Engineer: The target is PigG, a probable acyl carrier protein from bacteria.

Its sequence: MLESKLINHIATQFLDGEKDGLDSQTPLFELNIVDSAAIFDLVDFLRQESKVSIGMQEIHPANFATVQSMVALVQRLKAHPEQGGAA

The starting minibinder: PSPNERAEMKLQLEIDILLIKGKRAIENGSGAAEKYIAQMEQYVKDHPEHAQKFYDEFMAFKNQ

The predicted pose of the binder on its target:
Amino acid sequence: MLESKLINHIATQFLDGEKDGLDSQTPLFELNIVDSAAIFDLVDFLRQESKVSIGMQEIHPANFATVQSMVALVQRLKAHPEQGGAA
Amino acid sequence: PSPNERAEMKLQLEIDILLIKGKRAIENGSGAAEKYIAQMEQYVKDHPEHAQKFYDEFMAFKNQ
């Protein structure tokens, strides 16, 4: 669910709608699909789509390296909401 | 976050991403590693307080 929505969002925002070769393990930084500005877009998308609180301590590249990494971040924050809201 | 905090976060993310790309280029034996070294050197010139530690870390990794 979230995985496919993320793939669609990334393709729409950063690849002009092209999804060929994009899957949950695609290395987003190495292929220059996602940069620092894109991370802020993805944080906003994840907050809106998953209704999780994502604090600044979660905004680092390891969490955004792949779609799989972002799904894992959201799963962790849903299981441990105190981690996402600590300012 | 404030505009200054967001700008600082963006800069730090840029440097962190470059470190990731560089380490992977070295691990893969890729010729792209030289490009990432040059980019990091530019960040050190422009933002030494943010980039110097990461550049030192990257060169230590490279020279393993």

Where is the site?

Analyst: It spans the target's helical residues Ser36, Ile39, Phe40, Met56 and Pro61, and loop residues Phe29, Glu30, Asn32, Asp35, Ile59 and His60. The binder's first helix lies across it. Every structure and outcome here is a computed prediction, not a measurement.

Engineer: Binder Ile17, in that helix, touches target Phe29, Asp35, Ser36 and Pro61. What does I17F do?

Analyst: The predicted effect is strongly negative, and no reliable pose emerges. An aromatic ring is probably too bulky for the space isoleucine fills.

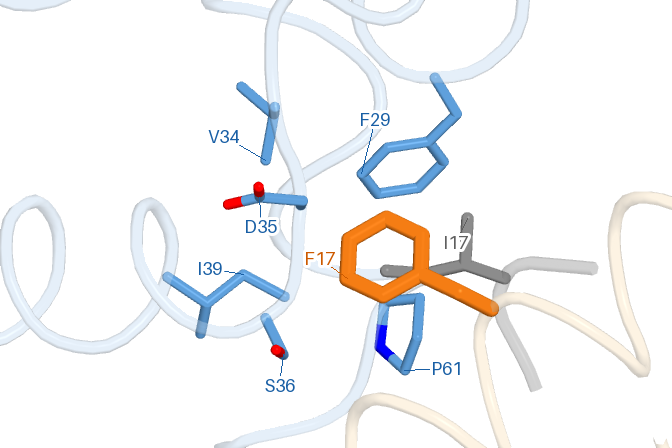
I17F, with the old side chain gray, the new one orange, and target residues including Phe29, Ser36 and Pro61 blue. Each close-up shows one of several predicted models, with close polar atoms joined by dashes; the description keeps to bonds found in a majority of the models.

Engineer: Binder Leu13 sits among target Ser36, Ile39, Phe40, Ile59, His60 and Pro61, while binder Ile20 meets Phe29 and Pro61. What about L13F+I20N?

Analyst: Strongly negative, with the binder's predicted placement uncertain. Phenylalanine may crowd the pocket, or asparagine may sacrifice nonpolar contact; this variant cannot separate them.

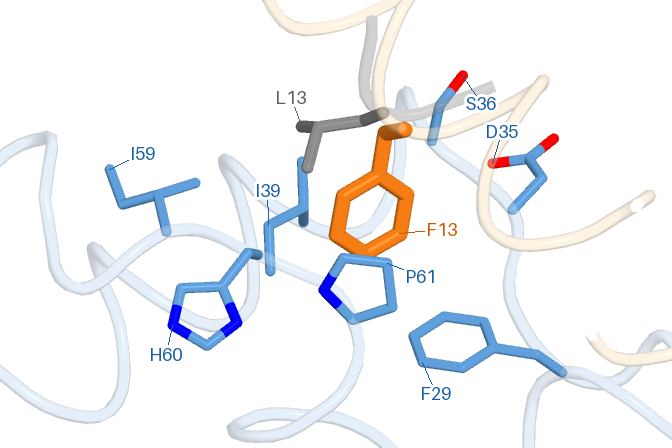
L13F among target Ser36, Ile39, Ile59 and Pro61.

Engineer: And I17Y+R24H? Binder Arg24, further along the helix, forms a salt bridge with target Glu30.

Analyst: The predicted effect is large and negative, leaving no dependable pose. Since I17F fares similarly alone, the ring at 17 may be explanation enough.

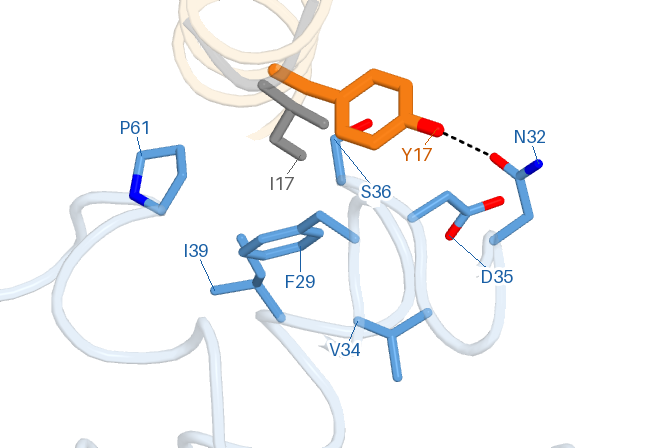
I17Y near target Phe29, Asp35, Ser36 and Pro61.

Engineer: Binder Glu14 hydrogen-bonds to target Ser36. Binder Lys21 lies against target Phe29 and Glu30, hydrogen-bonding to Asn32 and the Phe29 backbone. How does E14F+K21N fare?

Analyst: It has a strongly negative predicted effect, and the complex is poorly defined. Phenylalanine's side chain cannot supply that hydrogen bond, and asparagine may fall short of lysine's partners.

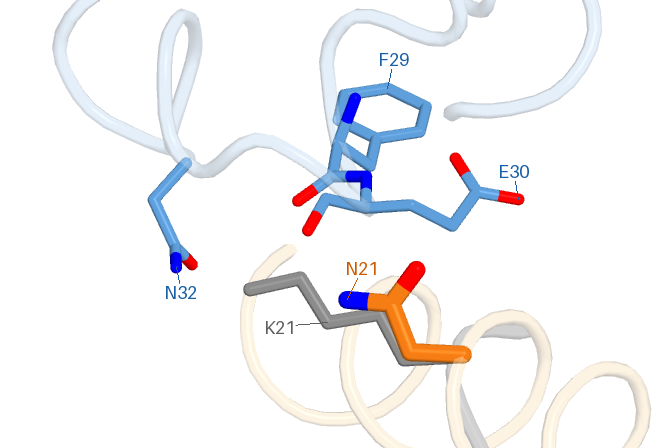
K21N, laid onto the earlier pose, with target Phe29, Glu30 and Asn32.

Engineer: What about I20K, replacing the isoleucine against target Phe29 and Pro61?

Analyst: The predicted effect is strongly negative. No trustworthy pose results, plausibly because a charge suits those nonpolar rings poorly.

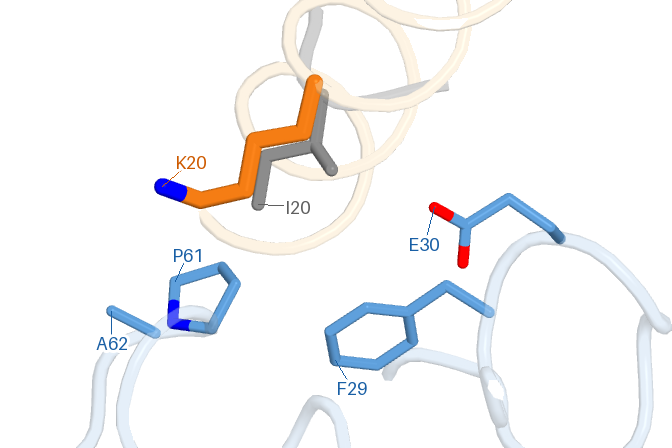
I20K, laid onto the earlier pose, with target Phe29, Glu30 and Pro61.

Engineer: Binder Met9 rests against target Phe40, Met56 and Ile59. What about M9E+R24K, which also changes Glu30's partner?

Analyst: Negative in the prediction, with an uncertain pose. Glutamate in a hydrophobic patch is the likelier cause, since lysine preserves the charge at 24, but neither swap is isolated.

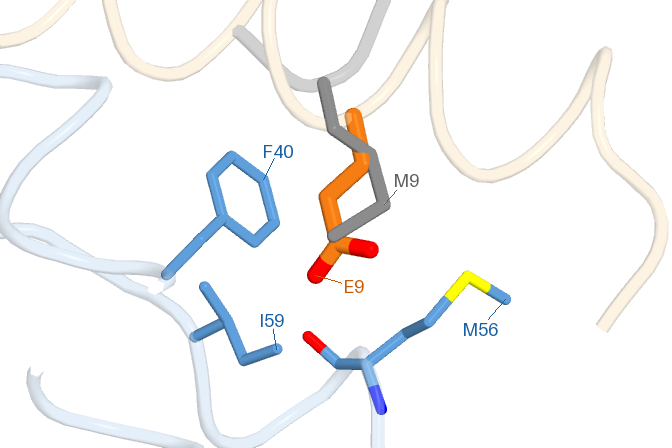
M9E beside target Phe40, Met56 and Ile59.

Engineer: And M9L+E14D, changing that same methionine and the glutamate bonded to target Ser36?

Analyst: The predicted effect is positive, so this variant replaces the start as the incumbent, the best design so far. Leu9 touches target Phe40 and Ile59, and both Asp14 and binder Lys10 hydrogen-bond to Ser36. Binder Glu5 reaches target Met56, while binder Lys21 loses its Glu30 contact and its bond to the Phe29 backbone. The shorter acid may let the helix settle around Ser36, though either swap could be responsible.

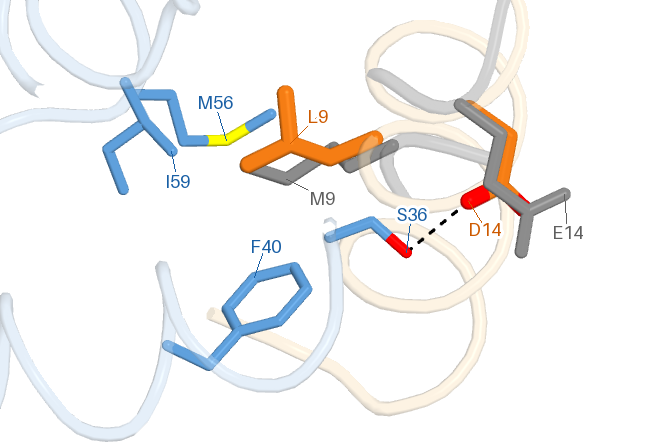
M9L+E14D with target Ser36, Phe40, Met56 and Ile59.

Engineer: Binder Asn4, early in the first helix, has no lasting target contact. What does N4Q do?

Analyst: The predicted effect is neutral, and the incumbent stays. Gln4 finds no steady partner either, and binder Glu5 leaves target Met56 at no apparent cost.

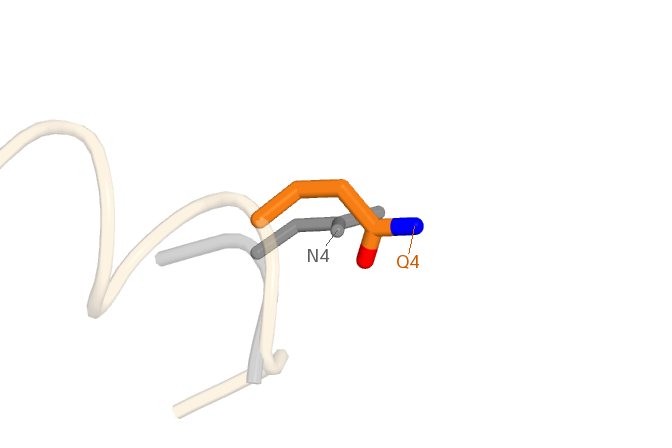
N4Q, with no target residue close enough to draw.

Engineer: What about L9V, shortening the side chain on target Phe40 and Ile59?

Analyst: Essentially no predicted change, so leucine remains. Valine touches Met56 and Ile59, and the binder's Glu5 contact again disappears. This patch seems to accept either compact hydrophobic residue.

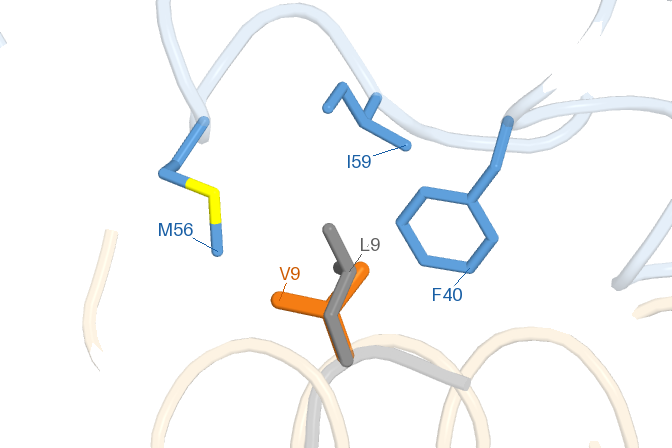
L9V with target Phe40, Met56 and Ile59.

Engineer: And L13H, in the pocket lined by target Ile39, Phe40, Ile59 and Pro61?

Analyst: A large negative effect is predicted, without a credible pose. Histidine is polar and, like phenylalanine, carries a rigid ring; the pocket probably prefers leucine's aliphatic shape.

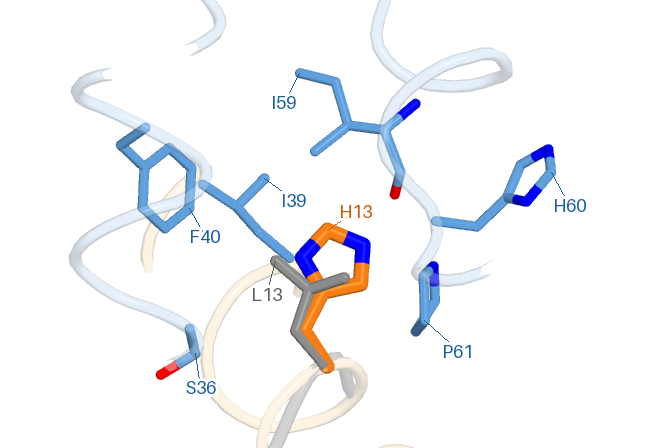
L13H, laid onto the earlier pose, among target Ile39, Phe40, Ile59 and Pro61.

Engineer: Binder Pro1, in the terminal loop, touches target Met56, and binder Asp14 bonds to Ser36. How does P1L+D14N compare?

Analyst: Its predicted effect is negative. Both new residues keep those contacts, but binder Lys10 loses its bond to Ser36. Aspartate's charge may help position that lysine, although the proline swap could also matter.

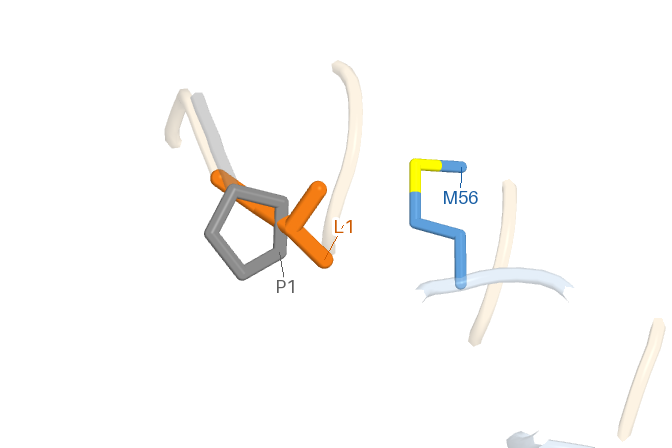
P1L beside target Met56.

Engineer: In the incumbent, Arg24 leans against target Glu30, while Gly31, in the binder's second helix, has no steady target contact. What about R24S+G31P?

Analyst: The predicted effect is positive, and both swaps carry forward. Ser24 still touches Glu30 and Pro31 gains no partner, so the contacts do not explain the improvement.

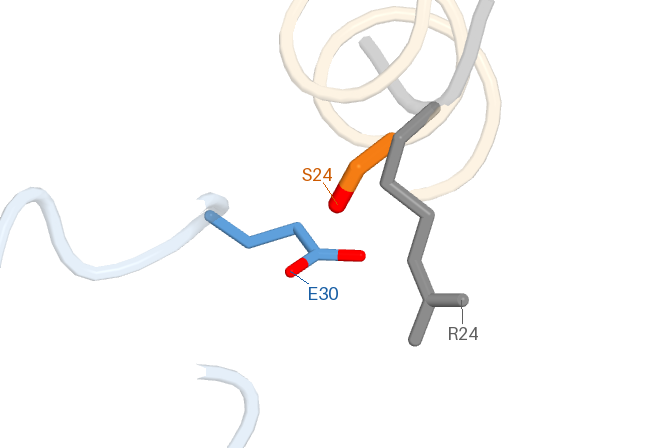
R24S beside target Glu30.

Engineer: Binder Pro3 and Phe58, in the first and third helices, make no consistent target contact. What does P3K+F58L do?

Analyst: The prediction is about level, and neither swap is kept. Both positions remain outside the interface, which probably explains it.

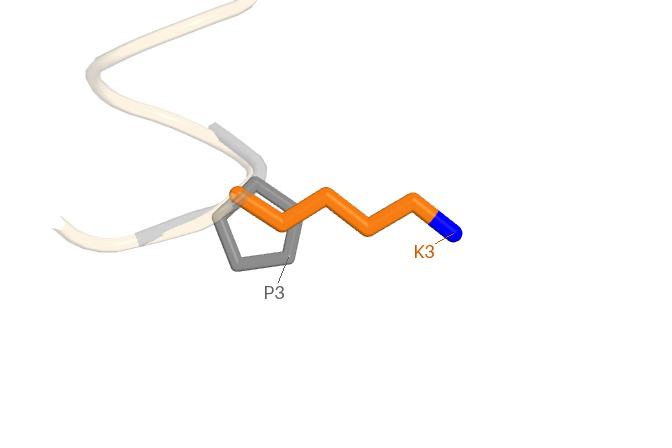
P3K, with no target residue close enough to draw.

Engineer: Binder Asp16, midway along the first helix, touches target Pro61. And D16Y?

Analyst: The predicted effect is strongly positive, making this the incumbent. Tyr16 lies against target His60 and Pro61, while binder Leu13 gives up His60 and binder Ile20 gives up Pro61. A broad aromatic face likely covers those rings better than a small charged group.

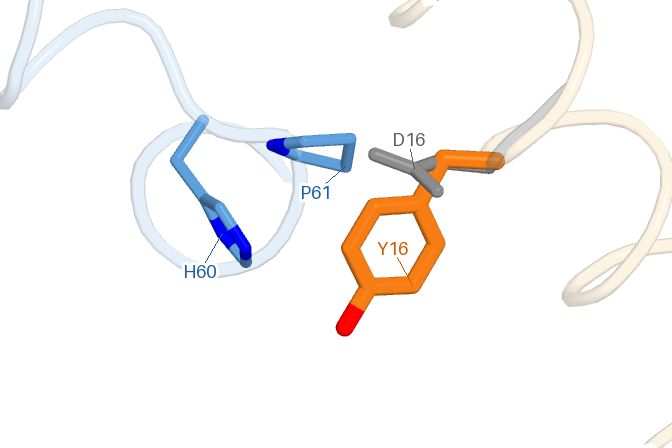
D16Y with target His60 and Pro61.

Engineer: What about D14L, replacing the aspartate bonded to target Ser36?

Analyst: Strongly negative, with no reliably predicted pose. Leucine's side chain cannot hydrogen-bond, whereas glutamate, aspartate and asparagine all bond to Ser36 from here, suggesting that the serine needs a polar partner.

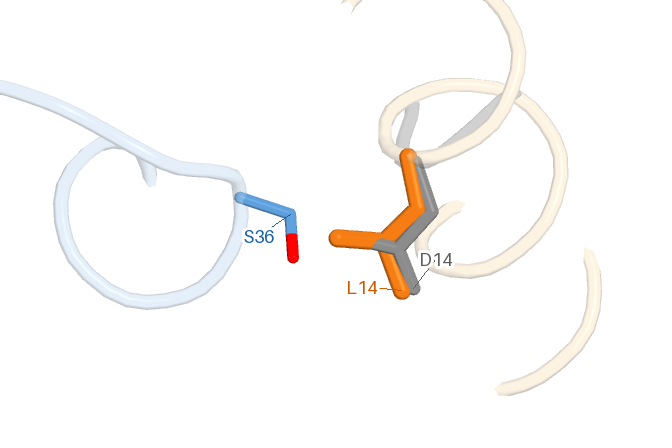
D14L, laid onto the earlier pose, with target Ser36.

Engineer: Binder Pro1 meets target Met56, and binder Arg6, in the first helix, meets target Phe40. How does P1A+R6D fare?

Analyst: The predicted effect is negative. Ala1 has no lasting contact and Asp6 only grazes Phe40. Smaller side chains probably leave this end of the site uncovered.

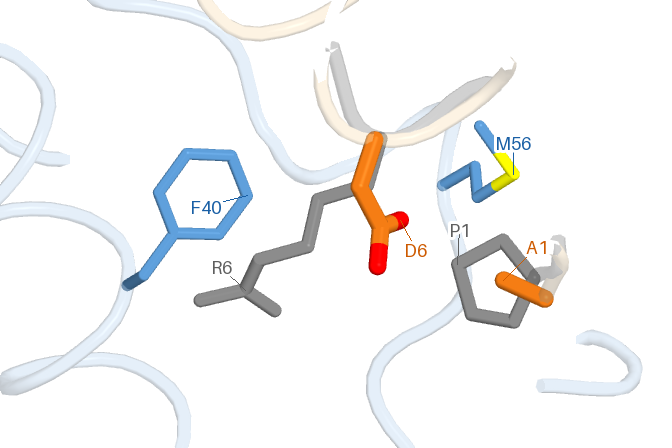
P1A+R6D with target Phe40 and Met56.

Engineer: Binder Lys10 lies along target Phe40 and bonds to Ser36; binder Lys21 does likewise with Phe29 and Asn32. What about K10L+K21D?

Analyst: A strongly negative effect is predicted, and the placement becomes uncertain. Each lysine offers a long carbon chain with a hydrogen-bond donor at its tip. Neither replacement offers both, and either loss could matter.

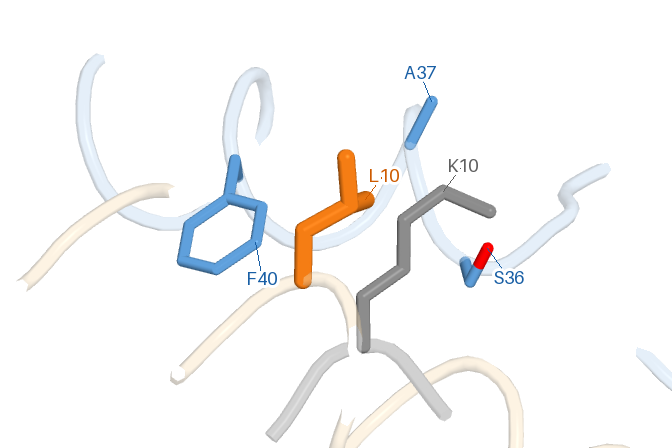
K10L near target Ser36, Ala37 and Phe40.

Engineer: The incumbent's Leu9 touches target Phe40, Met56 and Ile59. What does L9W+K10I do, changing it and the lysine bonded to Ser36?

Analyst: The predicted effect is large and negative. Trp9 keeps those neighbors, and Ile10 touches Phe40 without bonding to Ser36. Binder Leu13 loses target Ile39 and Ile59, so tryptophan may wedge the helix away, though the missing bond could contribute.

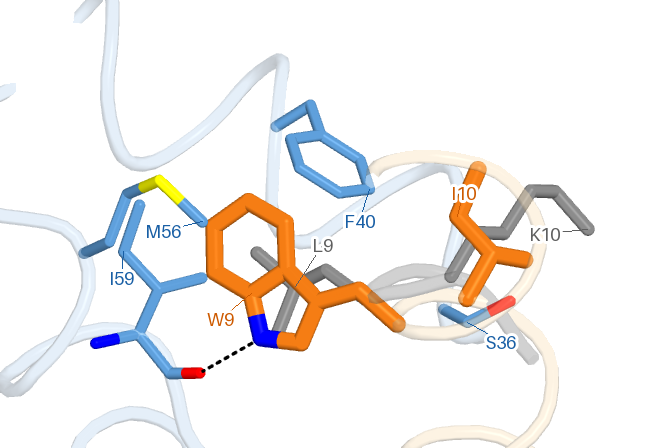
L9W+K10I with target Ser36, Phe40, Met56 and Ile59.

Engineer: Which design ranks best overall?

Analyst: The one carrying M9L+E14D+D16Y+R24S+G31P. It ranks far above the start, with a confidently predicted interface.

Its sequence: PSPNERAELKLQLDIYILLIKGKSAIENGSPAAEKYIAQMEQYVKDHPEHAQKFYDEFMAFKNQ

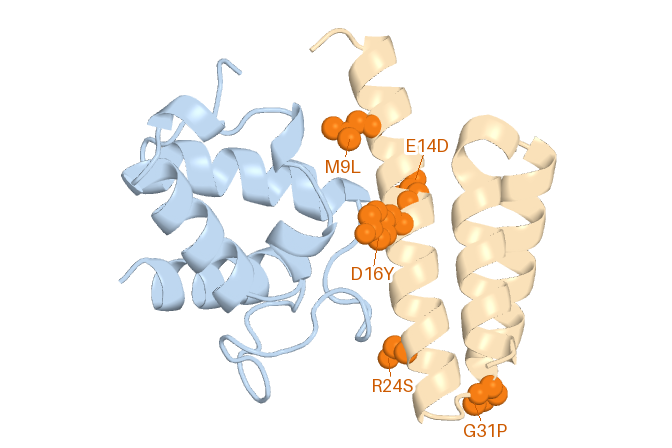
The final complex, with the target pale blue, the binder pale orange, and side chains that differ from the start as orange spheres.

Engineer: What does this target want from a binder?

Analyst: The predictions favor a helix with an aliphatic stripe: leucine or valine at 9, Leu13 in the central pocket, and Ile17 and Ile20 against target Phe29. Beside it, they favor tyrosine at 16 over target His60 and Pro61.

The favored polar contacts are binder Asp14 and Lys10 with target Ser36, and binder Lys21 with target Asn32, while binder Pro1 and Arg6 cover target Met56 and Phe40. Evidence for the lysines, Pro1 and Arg6 comes only from paired swaps. A salt bridge from position 24 appears dispensable.

The predictions argue against rings at 13 or 17, lysine at 20 and a nonpolar residue at 14, and probably against an acid or a very bulky side chain at 9.